# Nanobody substitutions against a DUF2203 domain-containing protein

The target is a DUF2203 domain-containing protein from unclassified Acidobacteriota: MGSTQGFARLFTVEEANALIPGLRPVVEELLGTFREIRAEIEEAAGQAKLPLGSPELGKHLEERAVAPRLFDKVKRLIERIHSNGCLVNGPEAGLIDFPCLFNNEIVFLCWKYGEPGIGYWHRIPDGFAGRQPLLDLSSPEEGARVH

The starting nanobody, numbered sequentially rather than by an antibody scheme: QVQLVESGGGLVQPGGSLRLSCAASGFYFILYAMNWVRQPPGKGLEWVSGINDDGTTTTYADSVEGRFTIIRDNDKKMVYLQMTSLKTEDTAVYYCAKDRRLITPPRSNPGLLDSEGQGTQVTVSS

The two are predicted to dock like this:
Amino acid sequence: MGSTQGFARLFTVEEANALIPGLRPVVEELLGTFREIRAEIEEAAGQAKLPLGSPELGKHLEERAVAPRLFDKVKRLIERIHSNGCLVNGPEAGLIDFPCLFNNEIVFLCWKYGEPGIGYWHRIPDGFAGRQPLLDLSSPEEGARVH
Amino acid sequence: QVQLVESGGGLVQPGGSLRLSCAASGFYFILYAMNWVRQPPGKGLEWVSGINDDGTTTTYADSVEGRFTIIRDNDKKMVYLQMTSLKTEDTAVYYCAKDRRLITPPRSNPGLLDSEGQGTQVTVSS
């Protein structure tokens, strides 16, 4: 079995932190593009006098050329983030996960847009809600730090 | 509000076929890989199948490969699971789920999947 277990790349804390300055503007643009998409939906709903979330609005939005271009931009930004080997976890929330090998288990180093760097981690099933402070991961070579 | 509504389950004999449907709303469907998971009686969730955002890549659990086909229709915001050669061990509640990893096809890991619906019961029994 390969060392990555199906992930393109496994990160140390230092490697993940090194990517964040370059990722920050990409994630900012991703979040901005979602703001544009939301504004387009709200404008179209008002003009068509249709409720937000209605199926009729979805059909109406596809008739406007702008929304397809904005979704294509979102996909390109997500692909650009993923090309680094990290994962977008909730694109509207600006959550990025970095696969990391710890104690023979792959976990995620966790970064949310706006945080200064990697400060948290979680087991894959636990998700963002179950993330723990990174201080429990002292050094990969030395294992977890106990108290 | 995210909604996933599963349907198409039922009682079927071993060797039979069913097609499950999942209607999605309340999220940007075209950005998400979609999955089917199931919960057999008295057991936890297990991953069944996944499909990437544009439908070009599909993945299957070993236990269902060759018998099940996952399909999506992005215009209708639908996901389907075509099941054939059903076995008694396929008895479960089936859920569709969006993948938090978005457009890239997921690994088989139920912890990365958001199931929101009530599911649809599939019972395979003589």

All structures and outcomes here are computed predictions, not laboratory measurements.

## Trial 1: D53->Q + R100->Q + L112->Y

In the starting baseline, binder D53 forms a salt bridge with target K75, R100 grazes target V88, N89, I124 and G127, and L112 rests against target F108 and I124. Predicted affinity goes down. The variant cannot be placed reliably on the target. Losing the salt bridge may contribute, but no substitution can be singled out.

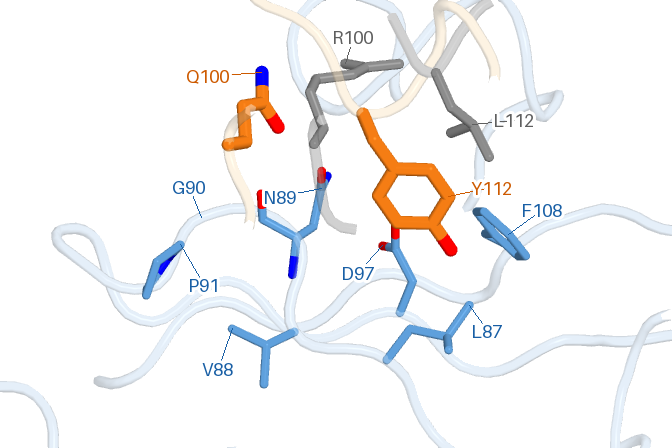
L112->Y and R100->Q, with old side chains in gray, new ones in orange and target residues, including V88, N89 and F108, in blue. Dashes in these pictures mark polar contacts in a single prediction; some don't hold up in repeat predictions, and the text doesn't count them.

## Trial 2: L31->N

Binder L31 nestles among the target's helical residues F34, F71, V74 and K75. With asparagine there, modelled binding worsens. No dependable binding arrangement emerges, and a polar amide probably suits this largely oily patch poorly.

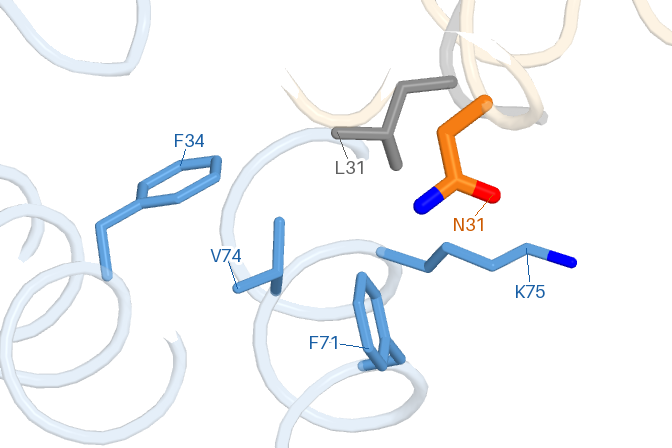
L31->N beside target F34, F71, V74 and K75.

## Trial 3: Y32->I

Binder Y32 only brushes target P91. Compared with the baseline, isoleucine is predicted to reduce affinity. The binder's position becomes uncertain, which so light a contact does not explain.

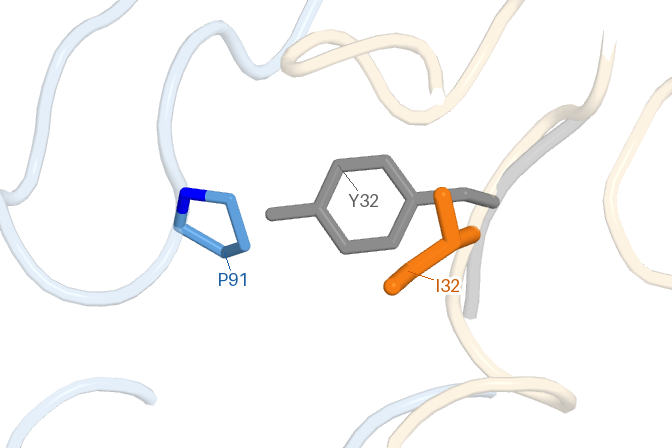
Y32->I beside target P91.

## Trial 4: L31->M

Methionine replaces the binder leucine that meets target F34, F71, V74 and K75. The modelled interface is plausibly less stable, and its geometry is unresolved. Since both asparagine and methionine fall short, leucine's branched shape may matter alongside its hydrophobicity.

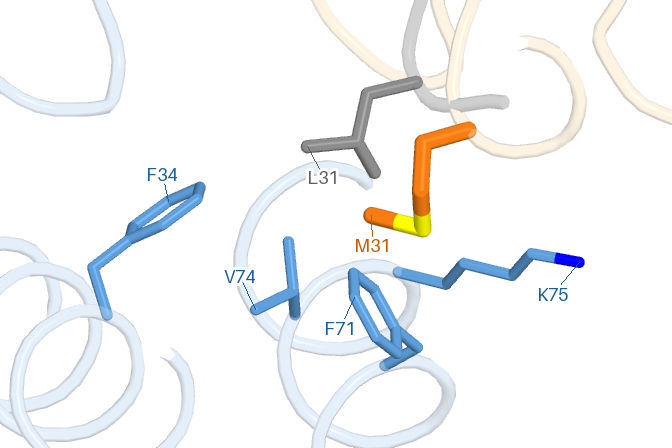
L31->M with target F34, F71, V74 and K75.

## Trial 5: R101->L

Binder R101 lies against L87 on a target strand. Computed affinity after the substitution turns out far higher, and this variant becomes the baseline.

L101 keeps that contact and adds target N89 and F108. Next door, binder L102 gains a backbone-to-backbone hydrogen bond with target V88 and a contact with G90. Binder Y28 trades target E92 for P91, while binder I103 loses target E79. A shorter, uncharged side chain probably lets the loop settle closer to the strand, so one substitution can help its neighbours too.

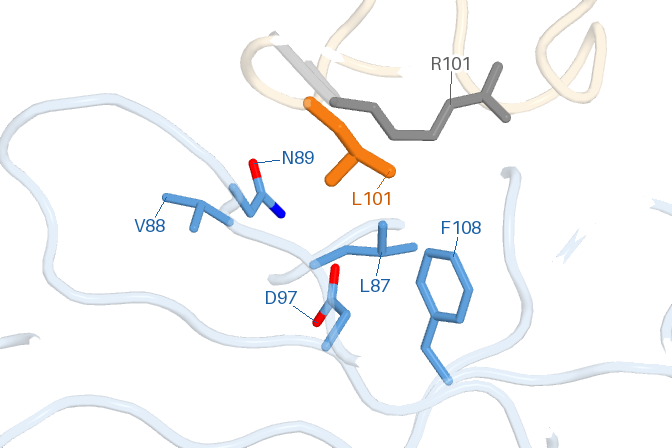
R101->L among target L87, V88, N89, D97 and F108.

## Trial 6: Y32->K + R100->T + I103->T

Binder Y32 skims target G90 and P91, R100 hydrogen-bonds to the backbone of target I124, and I103 leans on target K75 and I78. The variant is predicted to bind far worse. It has no trustworthy placement. Losing the hydrogen bond or the hydrophobic contact could be responsible, but the effects cannot be separated.

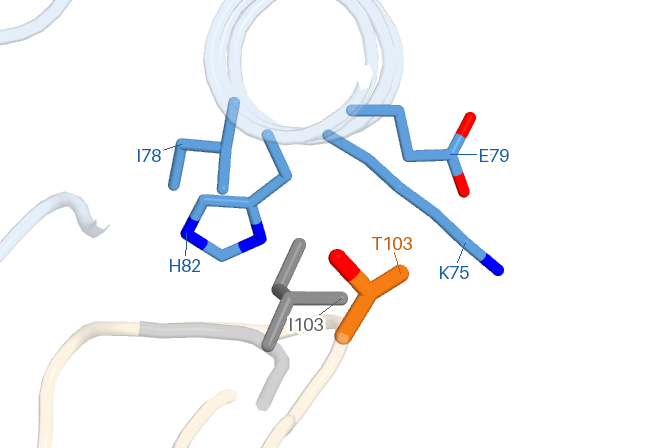
I103->T with target K75, I78, E79 and H82.

## Trial 7: F29->D

Binder F29 has no consistent contact with the target. Predicted affinity stays about level, and the baseline keeps F29. Aspartate finds no steady partner either, although binder F27 picks up target I37, I41 and L61 while Y28 loses target I41. Position 29 probably tolerates a charge because it contributes little directly.

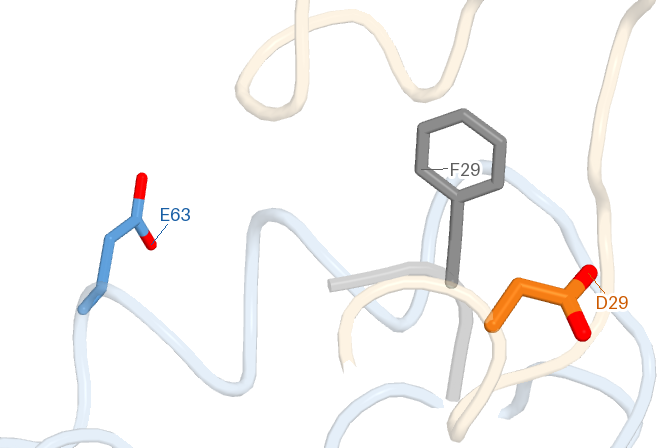
F29->D with target E63.

## Trial 8: Y28->L

Binder Y28 spans target F34, I37, I41, F71 and P91. With leucine in its place, modelled binding worsens sharply. L28 reaches only F71, suggesting that this broad patch needs the area of an aromatic ring as well as hydrophobicity.

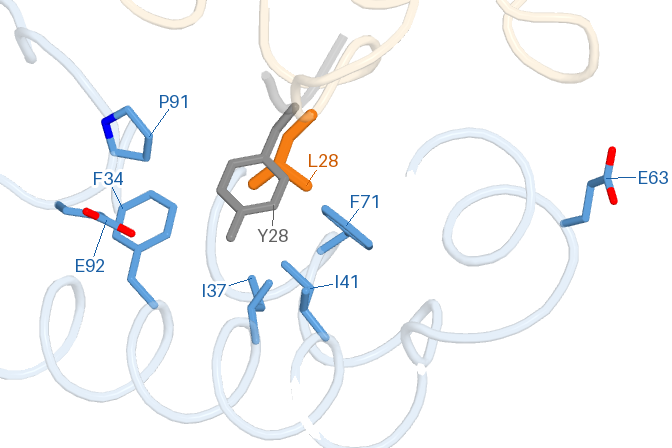
Y28->L facing target F34, I37, I41, F71 and P91.

## Trial 9: Y28->W + R100->N + L102->F

Binder Y28 covers the patch around target F34 and F71, and R100 bonds to the backbone of target I124. Binder L102 contacts target I78, V88, G90 and P91, also pairing with V88 through its backbone. Together, the substitutions are predicted to reduce affinity greatly. No reliable complex emerges. The larger rings may crowd their sites, and asparagine may be too short for arginine's bond.

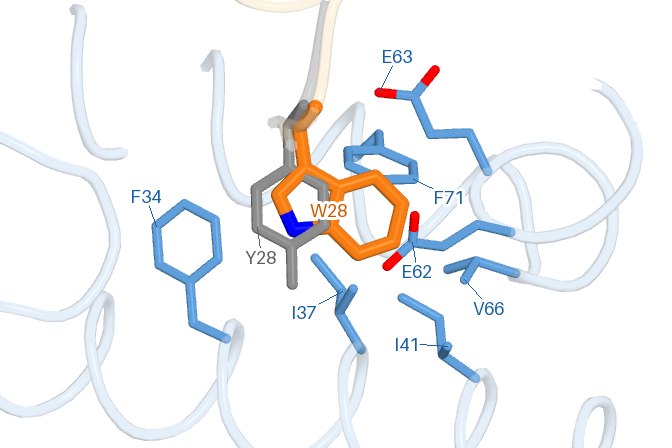
Y28->W, overlaid on the baseline pose, with target F34, I37, I41 and F71.

## Trial 10: N109->M

Binder N109 makes only glancing contact with target I124. After the substitution, the modelled interface is plausibly much less stable. M109 does reach target F7, so the contacts leave the drop unexplained. A new contact need not mean a better design.

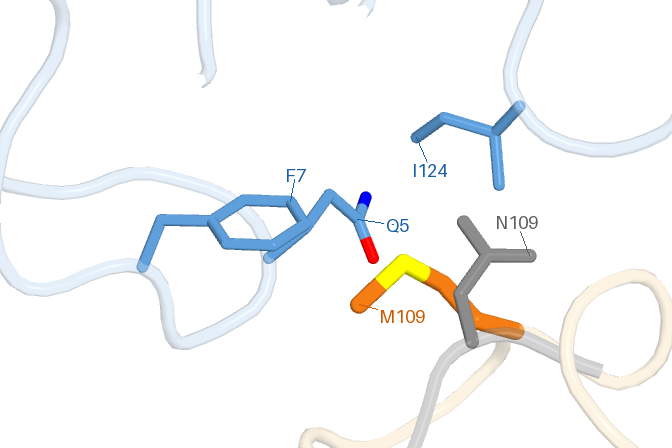
N109->M with target Q5, F7 and I124.

## Trial 11: R100->W

Binder R100 donates a hydrogen bond to the backbone of target I124. Computed affinity with tryptophan turns out far lower. The binder's placement is uncertain, but a rigid ring probably cannot reproduce arginine's flexible reach and polar tip.

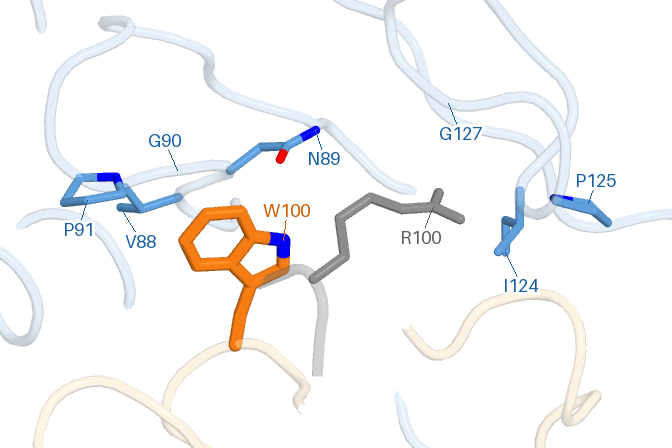
R100->W, overlaid on the baseline pose, with target N89, I124, P125 and G127.

## Trial 12: N109->M + G111->I + L112->Y

Binder N109 grazes target I124, G111 brushes target I124 and P125, and L112 sits against target F108 and I124. The variant is expected to bind far worse. Its contacts cannot be assigned reliably. Because N109->M is already costly alone, this says little about the other two substitutions.

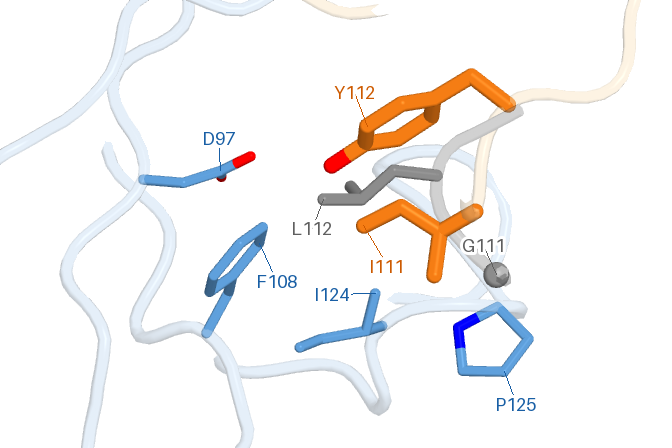
L112->Y and G111->I, overlaid on the baseline pose, with target F108, I124 and P125.

## Trial 13: L101->H + I103->L + T104->A

Binder L101 contacts target L87, N89 and F108, I103 meets target K75 and I78, and T104 has no regular partner. Predicted affinity goes up, and all three substitutions enter the baseline.

H101 retains leucine's contacts, adds target V88 and hydrogen-bonds to target D97. L103 keeps the same partners, and A104 stays uninvolved. Histidine may fit compactly against the strand while offering a polar atom that leucine lacks, although this trial does not isolate its contribution.

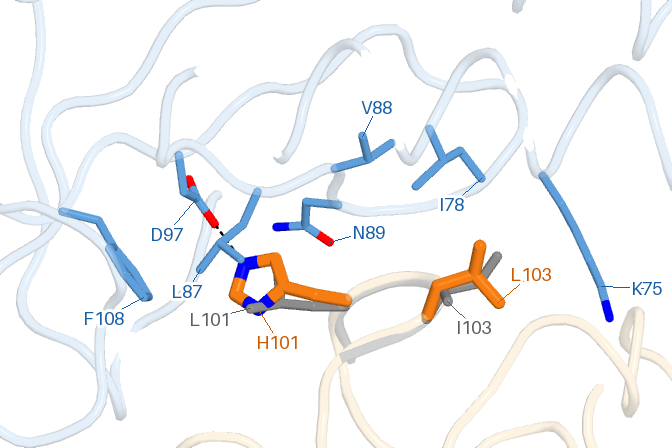
L101->H and I103->L with target K75, I78, L87, N89, D97 and F108.

## Trial 14: G111->M

Binder G111 lightly touches target I124 and P125. With methionine, modelled binding holds, and the baseline keeps glycine. M111 rests against P125, so there appears to be room for a side chain but little reward for it.

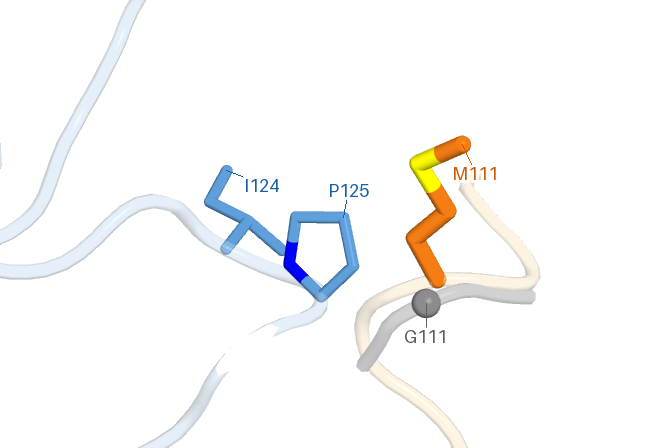
G111->M beside target I124 and P125.

## Trial 15: Y28->I

In this baseline, binder Y28 contacts target F34, I37, F71 and P91 and hydrogen-bonds to target E92. Isoleucine is predicted to reduce affinity. I28 keeps only F34 and F71. Like leucine, it seems too small to cover the patch.

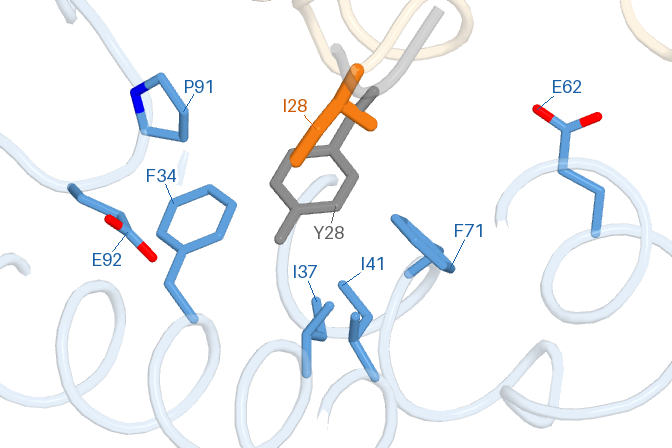
Y28->I facing target F34, I37, F71, P91 and E92.

## Trial 16: Y28->E + L31->Q + H101->L

Binder Y28 and L31 share target F34 and F71, while H101 lies along target L87 to N89, touches F108 and bonds to D97. The modelled interface is plausibly far less stable, with no well-defined arrangement. Polar groups on the hydrophobic patch are a likely cause, and leucine cannot keep the D97 bond, but their shares are unknown.

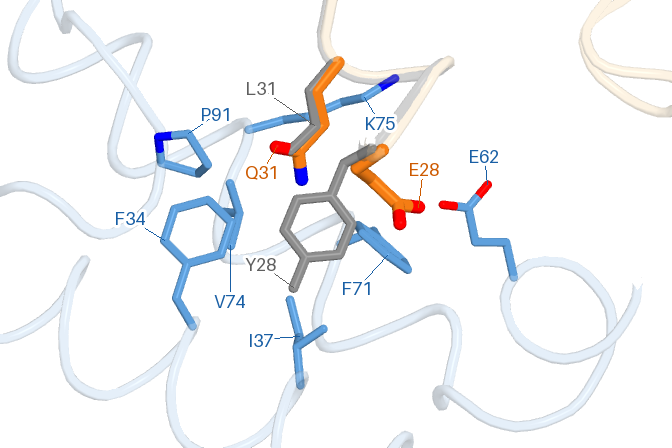
Y28->E and L31->Q, overlaid on the baseline pose, with target F34, I37, F71 and V74.

## Trial 17: Y28->F + I30->S + S108->G

Binder Y28 covers its hydrophobic patch and bonds to target E92, I30 touches target F71, and S108 has no lasting contact. Computed affinity turns out essentially unchanged, so the baseline stands.

F28 keeps target F34, I37, F71 and P91 and adds R38, without the E92 bond. Neither S30 nor G108 engages the target steadily, while binder R107 gains target F7. The ring at position 28 probably matters more than its hydroxyl, though gains could be masking losses.

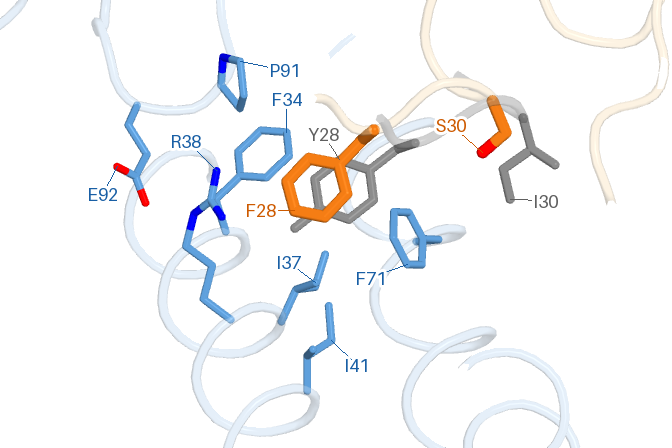
Y28->F and I30->S with target F34, I37, R38, F71 and E92.

## The resulting design and what the target wants

The best design comes from trial 13. It differs from the start by R101->H + I103->L + T104->A and is predicted to bind far better, with a confidently modelled interface.

Its sequence: QVQLVESGGGLVQPGGSLRLSCAASGFYFILYAMNWVRQPPGKGLEWVSGINDDGTTTTYADSVEGRFTIIRDNDKKMVYLQMTSLKTEDTAVYYCAKDRHLLAPPRSNPGLLDSEGQGTQVTVSS

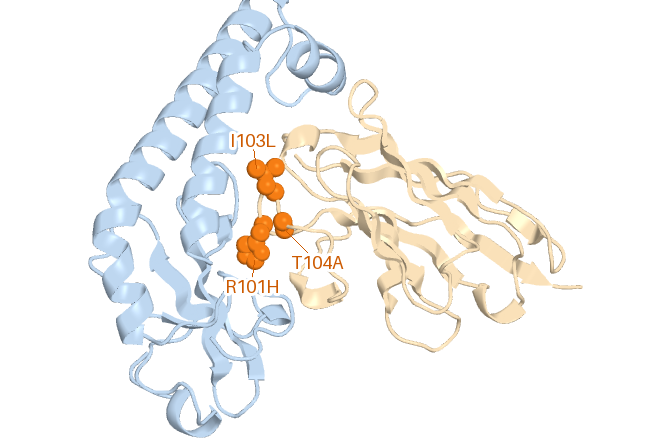
The whole final complex, with the target in pale blue, the binder in pale orange and side chains that differ from the start as orange spheres.

Against the target's helical patch around F34 and F71, the predictions favor a tyrosine or phenylalanine ring at binder position 28 and leucine at 31. Binder D53 adds a salt bridge to target K75, though its value is not tested alone.

Along the target strand from L87 to N89, they favor a side chain more compact than arginine at binder position 101. Leucine gives a large predicted gain, and the best design's histidine also reaches target D97. Binder L102 pairs its backbone with target V88, and hydrophobic L103 covers target K75 and I78. Around target I124, the favored design keeps binder R100 for its hydrogen bond and L112 for hydrophobic contact.

The predictions argue against aliphatic replacements for binder Y28, asparagine or methionine at 31, and tryptophan at 100. Binder positions 29 and 111 each tolerate a change, but Y32->I and N109->M warn that a residue with little contact is not necessarily free to vary.